The binder covers a surface of the target where small and hydrophobic strand residues lie between loops bearing histidines, with helices alongside. The target is 1-(5-phosphoribosyl)-5-((5-phosphoribosylamino)methylideneamino)imidazole-4-carboxamide isomerase from Gammaproteobacteria, possibly just one domain of it, and the binder is a 114-residue nanobody. Nothing here has been made or measured: all structures and outcomes are computed.

Target sequence: MTPTTVKFHKGAGSLELAYSDESRFTLSGEFLRVHSPSAEVRGHGPGEEVLQHGKNNVKISSLEAAGHYALLIHFDDGHNTGIYSWSYLKELCDQQEEYWEKYLSMLNDAGLSRDPEEQALKFFNP

Starting binder: QVQLQESGGGLVQAGGSLRLSCAASGSLSSKFLMGWYRQAPGKQREFVAISDAEEGLIAGSVKGRFTISRDNAKNTVYLQMNSLEPEDTAVYYCNVIDGAKSYWGQGTQVTVSA

A model of the two together, with the target as the first chain:
């Protein structure tokens, strides 16, 4: 389903989407980043997904149209390989709360954090 | 279920050209994209180019040297790679995005010798 409005909020680094049924959603940079459809995040097939962490400060830096049915989203951490179809963006909008809760649970189960400084301390602790 | 068949990789000297192709078969909607990613040894897979039936997007790092095109009747995407440099050496993967689903080819090796 294609949105009727696509608005990039430069200050917040977030994406606002509105649809024909008047529904309206805001997707944060972090949410989009950790659910990126890129091979870096999804791997090469089912069961190869890579749990993202340390991304709580990541914002969208820019958008580019990828044909008529998708966006390439650039993030300020340099990630720019995710092509987000309108269908995938609608899925993210519809499932935002559920996907966010699942993500936080997966972080907790793995002993990982949204905070990049906590991750860095773990790697420097010989 | 979608099947992808890549071809066109190989060994070429710097400054040379190659043309990659990828044919898709199976159940696809009318609104899918086809494109190319690449992965050099020890690096993460990176975006190269993607196109729907009418328009494409090329990664900035290869803009001006690579072009993408499609034969929509054959569901086949092409990557024309000109002025190749040793840094273009990688496995090139065909990618199809159809709705929320993404499909990948097995990859084809491109090696650019100095």
């Amino acid at each position: 389903m294609t949105p009727t409005t696509v608005k990039f909020h430069k200050g917040a680094g977030s994406l606002e989407l509105a649809y024909s049924d008047e529904s309206r959603f805001t997707l944060s940079g972090e949410f989009l980043r950790v659910h990126s459809p890129s091979a870096e995040v999804r791997g090469h097939g089912p069961g190869e997904e890579v749990l993202q962490h340390g991304k709580n400060n990541v914002k969208i830096s820019s958008l580019e149209a990828a044909g008529h049915y998708a966006l390439l989203i650039h993030f300020d951490d340099g990630h720019n390989t995710g092509i987000y179809s309108w269908s995938y963006l609608k899925e993210l909008c519809d499932q935002q709360e559920e996907y966010w809760e699942k993500y936080l649970s997966m972080l907790n189960d793995a002993g990982l954090s949204r905070d990049p400084e906590e991750q860095a301390l773990k790697f420097f602790n010989p | 279920q979608v099947q992808l068949q890549e071809s066109g990789g190989g060994l070429v000297q710097a400054g040379g050209s190659l043309r990659l192709s990828c044919a898709a078969s199976g159940s696809l909607s009318s609104k899918f994209l086809m494109g190319w990613y690449r992965q050099a040894p020890g690096k993460q897979r990176e975006f190269v180019a993607i196109s729907d039936a009418e328009e494409g997007l090329i990664a900035g790092s290869v803009k001006g040297r690579f072009t993408i095109s499609r034969d929509n009747a054959k569901n086949t995407v092409y990557l024309q790679m000109n002025s190749l440099e040793p840094e273009d050496t990688a496995v090139y993967y065909c990618n199809v995005i159809d709705g929320a689903k993404s499909y990948w080819g097995q990859g084809t090796q491109v090696t650019v010798s100095a």

Numbering runs sequentially along each chain, without an antibody scheme. At the start, the binder's CDR1 and CDR2 gather around the target's Ala66 to Ala70, and CDR3 meets the target's Ile83, Ser85 and Tyr88. Framework residues also take part, including Phe47 against the target's Leu72, Thr81 and Ile83. Each trial edits the best design so far, called the parent, and is compared with it.

## Trial 1: position 99

Where p.Gly99Tyr is made, the binder's predicted affinity falls steeply. In the parent, Gly99 of CDR3 hydrogen-bonds through its backbone to the target's Ser85. The variant cannot be placed reliably, so its contacts are unknown. Tyrosine adds bulk and limits backbone freedom, which this version of the loop may not accommodate. The parent stays.

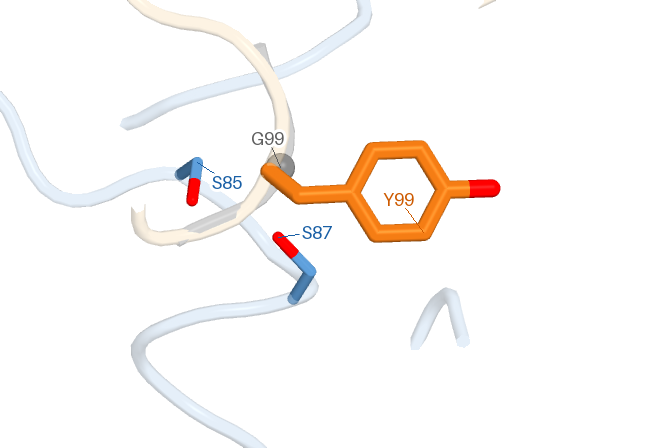
p.Gly99Tyr beside the target's Ser85 and Ser87, with the old residue gray, the new one orange and target residues blue. Dashes in these pictures mark polar contacts in a single prediction; only those that persist from model to model count as bonds in the text.

## Trial 2: positions 33, 57 and 99

Under p.Leu33Tyr + p.Leu57Phe + p.Gly99Glu, interaction with the target is predicted to be strongly disfavoured. The parent's Leu33 (CDR1) rests on the target's Ala66 and Ala70, and Leu57 (CDR2) on Glu64, Ala66 and Leu72. No dependable binding geometry emerges for the variant. Larger rings might crowd this patch, or a charge beside the target's Ser85 might be costly, but the effects cannot be separated. All are dropped.

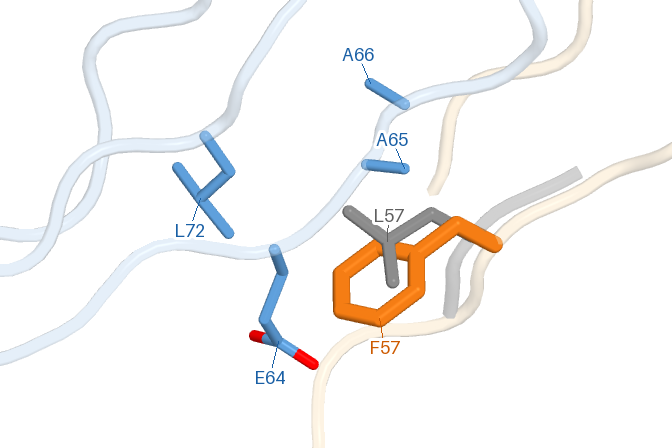
p.Leu57Phe, overlaid on the parent's pose, near the target's Glu64, Ala65, Ala66 and Leu72.

## Trial 3: positions 33, 54 and 100

Summary for p.Leu33Pro + p.Glu54Gln + p.Ala100Phe: a large predicted setback. Besides Leu33, these edits replace Glu54 (CDR2), which lies against the target's His68, and Ala100 (CDR3), which lies against Tyr88. The variant's position on the target is uncertain. Proline could distort the CDR1 backbone and phenylalanine could be too bulky, but no single edit can be blamed. None is kept.

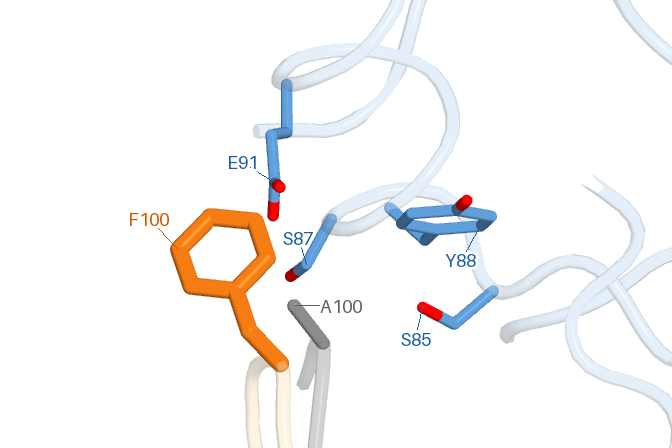
p.Ala100Phe, overlaid on the parent's pose, with the target's Ser85, Ser87, Tyr88 and Glu91.

## Trial 4: position 52

Predicted binding after p.Asp52Leu deteriorates sharply. Asp52 in CDR2 nestles against the target's Gly67, His68 and Tyr69, hydrogen-bonding to both the backbone and side chain of His68. Leucine has a similar shape but no polar side-chain atoms, which probably explains why the variant finds no trustworthy fit. Asp52 remains.

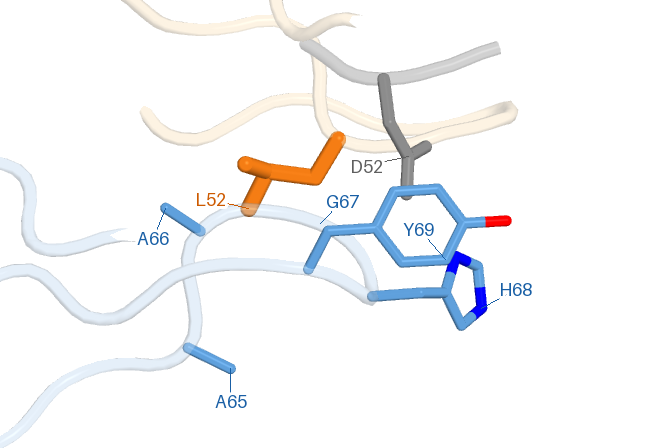
p.Asp52Leu, overlaid on the parent's pose, against the target's Ala65 to Tyr69.

## Trial 5: position 33

Where p.Leu33Val is made, modelled affinity drops a long way, and the complex is no longer well defined. Valine is still hydrophobic, but it is shorter and branches nearer the backbone. It may fail to fill the space that Leu33 occupies over the target's Ala66 and Ala70. The edit is discarded.

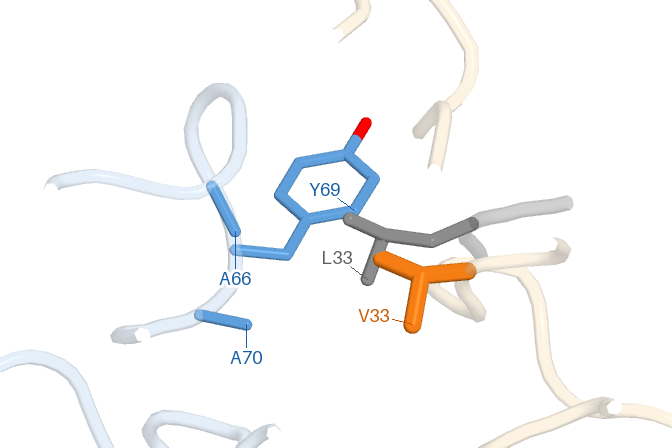
p.Leu33Val with the target's Ala66, Tyr69 and Ala70.

## Trial 6: position 55

Under p.Glu55Asp, interaction with the target is expected to be favoured. Glu55 in CDR2 leans on the target's His68, whereas the shorter Asp55 only grazes Gly67 and His68. Elsewhere, the backbone of the binder's Ala100 gains a hydrogen bond to the target's Arg42. Keeping the charge on a less flexible side chain may let the binder settle better, though the local contacts do not explain the gain. This variant becomes the parent.

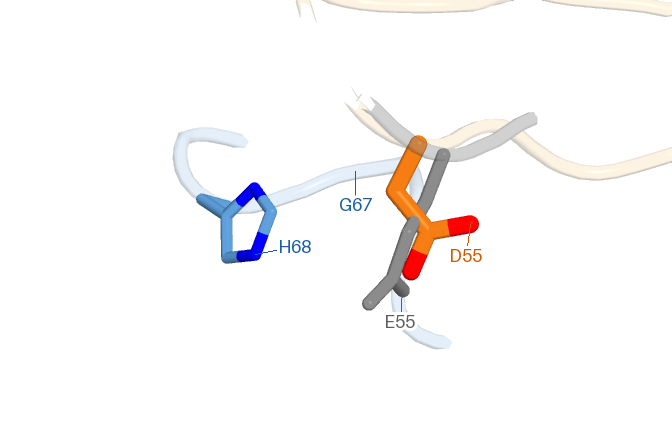
p.Glu55Asp next to the target's Gly67 and His68.

## Trial 7: position 50

Summary for p.Ile50Phe: a severe setback in predicted binding. The parent's Ile50, in CDR2, makes a hydrophobic contact with the target's Ile83, which the binder's Phe47 and Ile97 also touch. The variant has no convincing docked arrangement, perhaps because a rigid ring overfills this shared space. Ile50 stays.

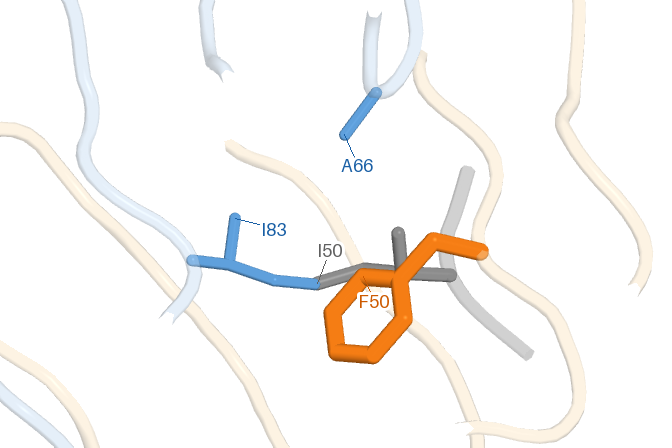
p.Ile50Phe near the target's Ala66 and Ile83.

## Trial 8: position 52

Computed binding after p.Asp52Ala deteriorates greatly, and the binder's placement becomes unreliable. Alanine is unlikely to clash, but it lacks the carboxylate with which Asp52 can hydrogen-bond to the target's His68. Together with the leucine result, this points to lost polar bonding more than to crowding. The parent is unchanged.

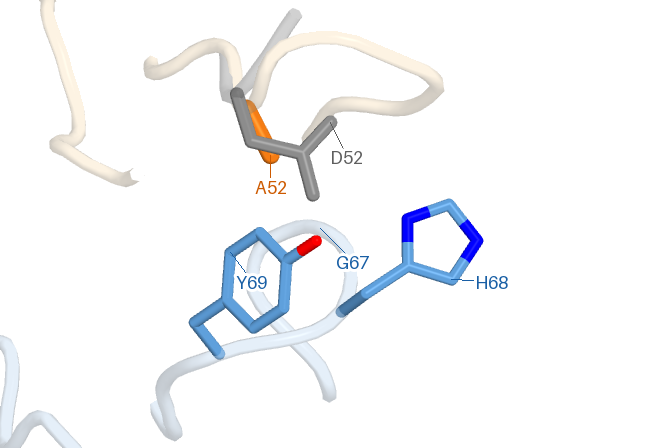
p.Asp52Ala, overlaid on the parent's pose, with the target's Gly67, His68 and Tyr69.

## Trial 9: position 52

Where p.Asp52Tyr is made, predicted affinity plunges, with no settled complex to inspect. Tyrosine can hydrogen-bond, but its hydroxyl is uncharged and sits much farther from the backbone. Like leucine and alanine, it seems unable to reproduce the short-range hold of Asp52 on the target's His68 loop. Aspartate is retained.

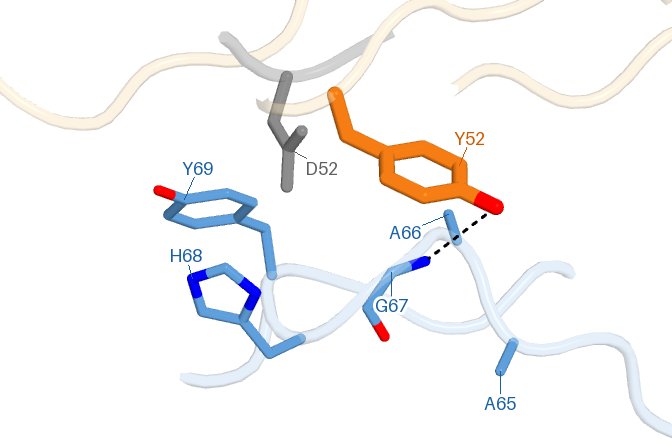
p.Asp52Tyr alongside the target's Ala65 to Tyr69.

## Trial 10: position 100

Under p.Ala100Pro, interaction with the target is predicted to be disfavoured. Pro100 keeps the backbone hydrogen bond to the target's Arg42 but gives up the contact Ala100 makes with Tyr88. The binder's Asp55 gains a hydrogen bond to the target's His68, apparently too little to compensate for leaving Tyr88 uncovered. The edit is set aside.

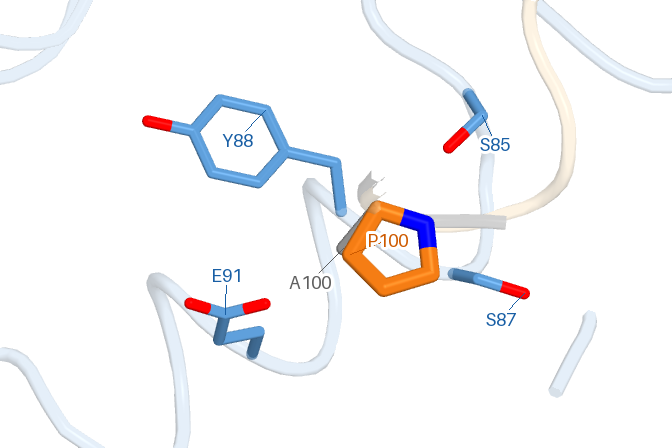
p.Ala100Pro with the target's Ser85, Ser87, Tyr88 and Glu91.

## Trial 11: position 53

Summary for p.Ala53Glu: a predicted improvement. Ala53 in CDR2 has no consistent contact, while Glu53 reaches the target's Tyr69, lies against it and forms a hydrogen bond. A carboxylate on a longer side chain is a natural partner for a tyrosine hydroxyl, and probably accounts for the gain. The binder's Asp55 also picks up a hydrogen bond to the target's His68, while Leu33 loses touch with Ala70. This is the new parent.

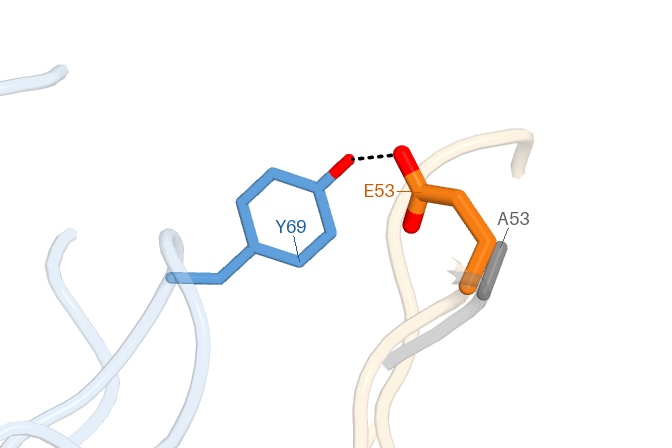
p.Ala53Glu and the target's Tyr69.

## Trial 12: positions 31, 55 and 99

Modelled binding after p.Lys31Leu + p.Asp55Gln + p.Gly99His deteriorates badly. In the parent, Lys31 (CDR1) lies on the target's Tyr69, Asp55 bonds to His68, and Gly99 bonds to Ser85. The variant gives no credible arrangement, so the fate of these contacts is unknown. Removing charges near the His68 loop or adding bulk to CDR3 could each contribute. The parent stands.

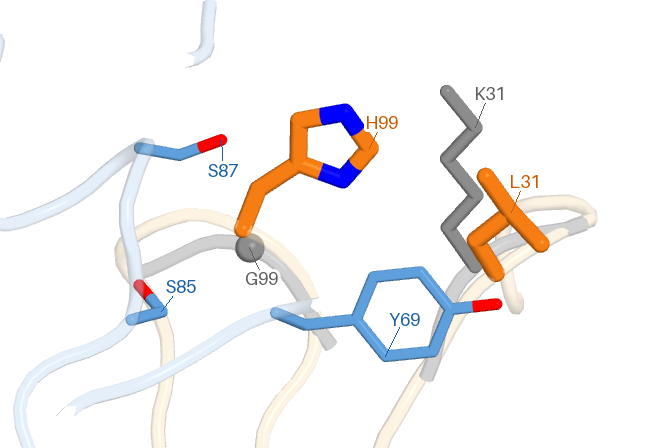
p.Gly99His and p.Lys31Leu with the target's Tyr69, Ser85 and Ser87.

## Trial 13: positions 53, 97 and 102

Where p.Glu53Arg + p.Ile97Leu + p.Ser102Ala is made, expected affinity falls heavily. Arg53 loses the hold Glu53 has on the target's Tyr69. In CDR3, Leu97 keeps the contact with the target's Ile83 and adds Ser85, while Ala102 loses a faint touch on Arg42. The binder's Ala100 also loses its bond to Arg42, although Leu33 regains Ala70. Charge reversal at position 53 is a plausible cause, but is not tested alone. None is carried forward.

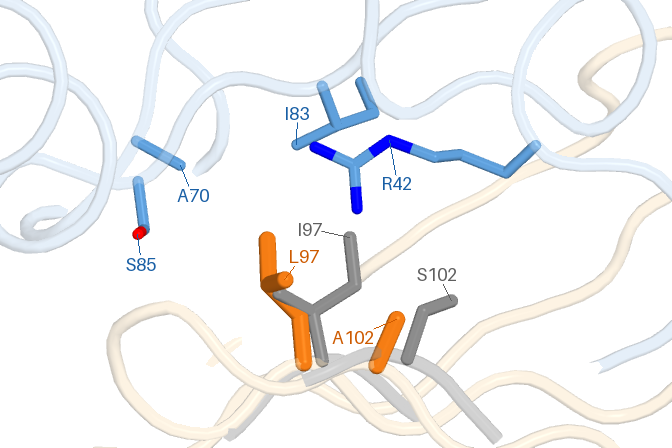
p.Ile97Leu and p.Ser102Ala with the target's Arg42, Ala70, Ile83 and Ser85.

## Trial 14: position 99

Under p.Gly99Tyr, now on a parent carrying Glu53 and Asp55, interaction is predicted to be disfavoured. This time the complex is interpretable: Tyr99 preserves the backbone hydrogen bond to the target's Ser85 and adds contact with Ser87. These contacts do not explain the decline; strain in the loop is one possibility. Gly99 stays.

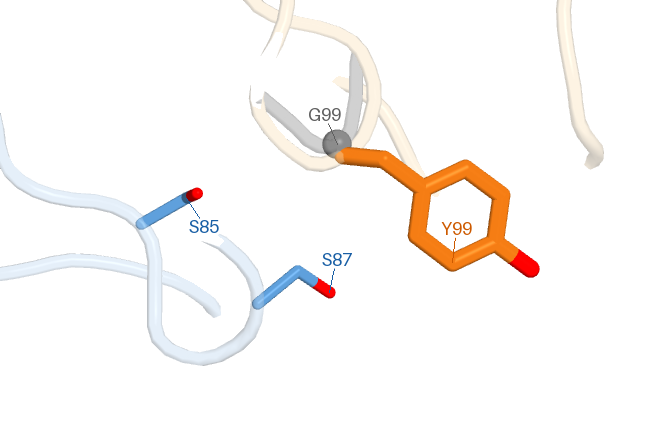
p.Gly99Tyr near the target's Ser85 and Ser87.

## Trial 15: position 54

Summary for p.Glu54Thr: a neutral change in predicted binding. Glu54 rests against the target's His68, and the shorter, uncharged Thr54 only brushes it. That contact seems dispensable, perhaps because the binder's Asp52 and Asp55 already engage the histidine. The parent is kept.

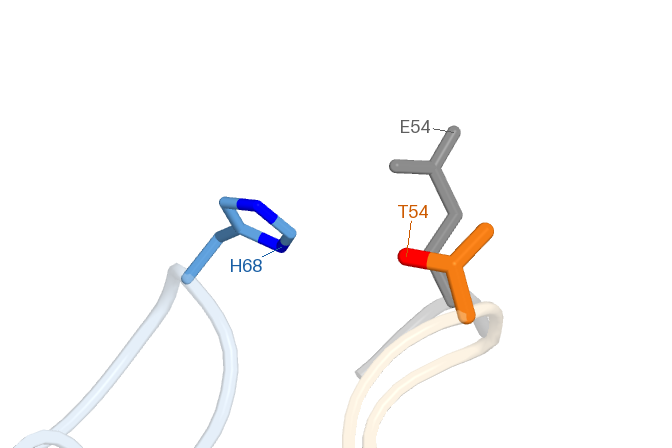
p.Glu54Thr beside the target's His68.

## Trial 16: position 33

Predicted binding after p.Leu33Arg deteriorates drastically, leaving the binder's orientation in doubt. In this parent, Leu33 lies against the target's Tyr69. Arginine brings a long, charged side chain to a largely nonpolar spot. With the valine result, this suggests that both the size and the hydrophobicity of leucine matter. Leu33 remains.

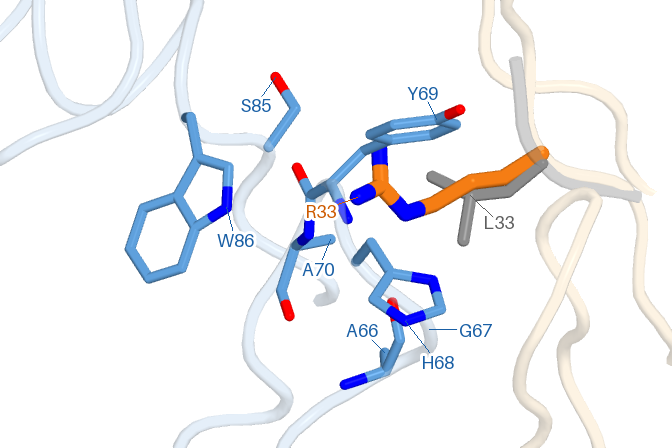
p.Leu33Arg, overlaid on the parent's pose, with the target's Ala66 to Ala70, Ser85 and Trp86.

## Trial 17: positions 54, 99 and 100

Where p.Glu54Thr + p.Gly99Tyr + p.Ala100Pro is made, predicted affinity climbs. Thr54 again just skims the target's His68. Tyr99 gives up the backbone bond to Ser85, but lies against the target's Ser87 and Tyr88 and hydrogen-bonds to Glu91. Pro100 has no lasting contact, so the links from Ala100 to Arg42 and Tyr88 are gone.

Singly, Thr54 is neutral and each CDR3 edit is unfavourable, though proline is tried alone only on an earlier parent. Proline may shape the loop so that tyrosine reaches the helix and takes over Tyr88, but the pair is never tested without Thr54. All three edits are carried forward.

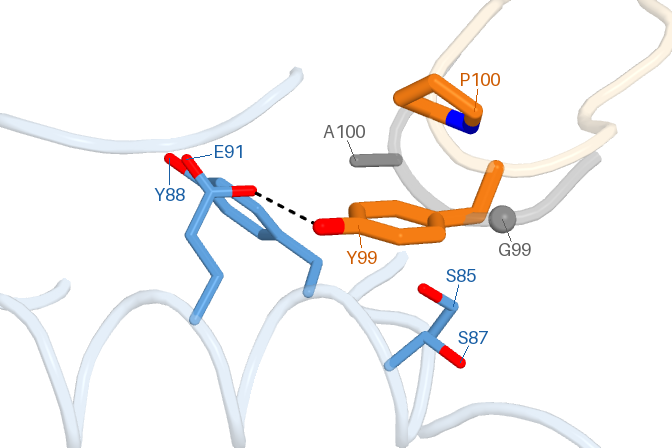
p.Gly99Tyr and p.Ala100Pro with the target's Ser85, Ser87, Tyr88 and Glu91.

## The resulting design

The best design overall carries p.Ala53Glu + p.Glu54Thr + p.Glu55Asp + p.Gly99Tyr + p.Ala100Pro. It is predicted to bind far better than the starting binder, with a confidently modelled interface.

Final binder: QVQLQESGGGLVQAGGSLRLSCAASGSLSSKFLMGWYRQAPGKQREFVAISDETDGLIAGSVKGRFTISRDNAKNTVYLQMNSLEPEDTAVYYCNVIDYPKSYWGQGTQVTVSA

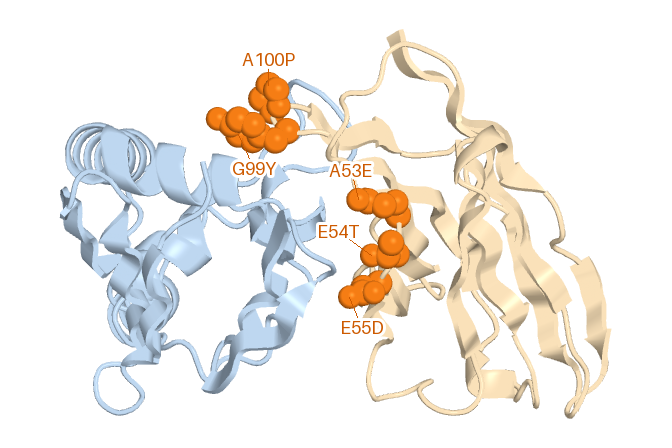
The whole final complex, with the target pale blue, the binder pale orange and side chains that differ from the start as orange spheres.

## What this target wants

At the target's His68 and Tyr69, the predictions favour acidic hydrogen-bonding partners in CDR2: Asp52 above all, with the longer Glu53 reaching Tyr69 and the short Asp55 beside His68. Binder position 54 tolerates threonine, and Lys31 also covers Tyr69.

Over the target's strands, the favoured designs keep hydrophobic side chains: Phe47, Ile50 and Ile97 around Ile83, and Leu57 on Ala66 and Leu72. Framework Tyr37 and Arg45, never varied, hydrogen-bond to the target's Thr81 and His44, and Trp104 touches Ala39. Leucine is preferred at binder position 33, even though it makes no clear contact in the final model.

At the helix bearing the target's Ser87, Tyr88 and Glu91, the predictions favour the ring and hydroxyl of Tyr99, but only in company with Pro100 and Thr54. They argue against introducing Tyr99 or Pro100 alone, replacing Asp52 with a nonpolar or aromatic residue, putting phenylalanine at position 50, and shortening or charging Leu33.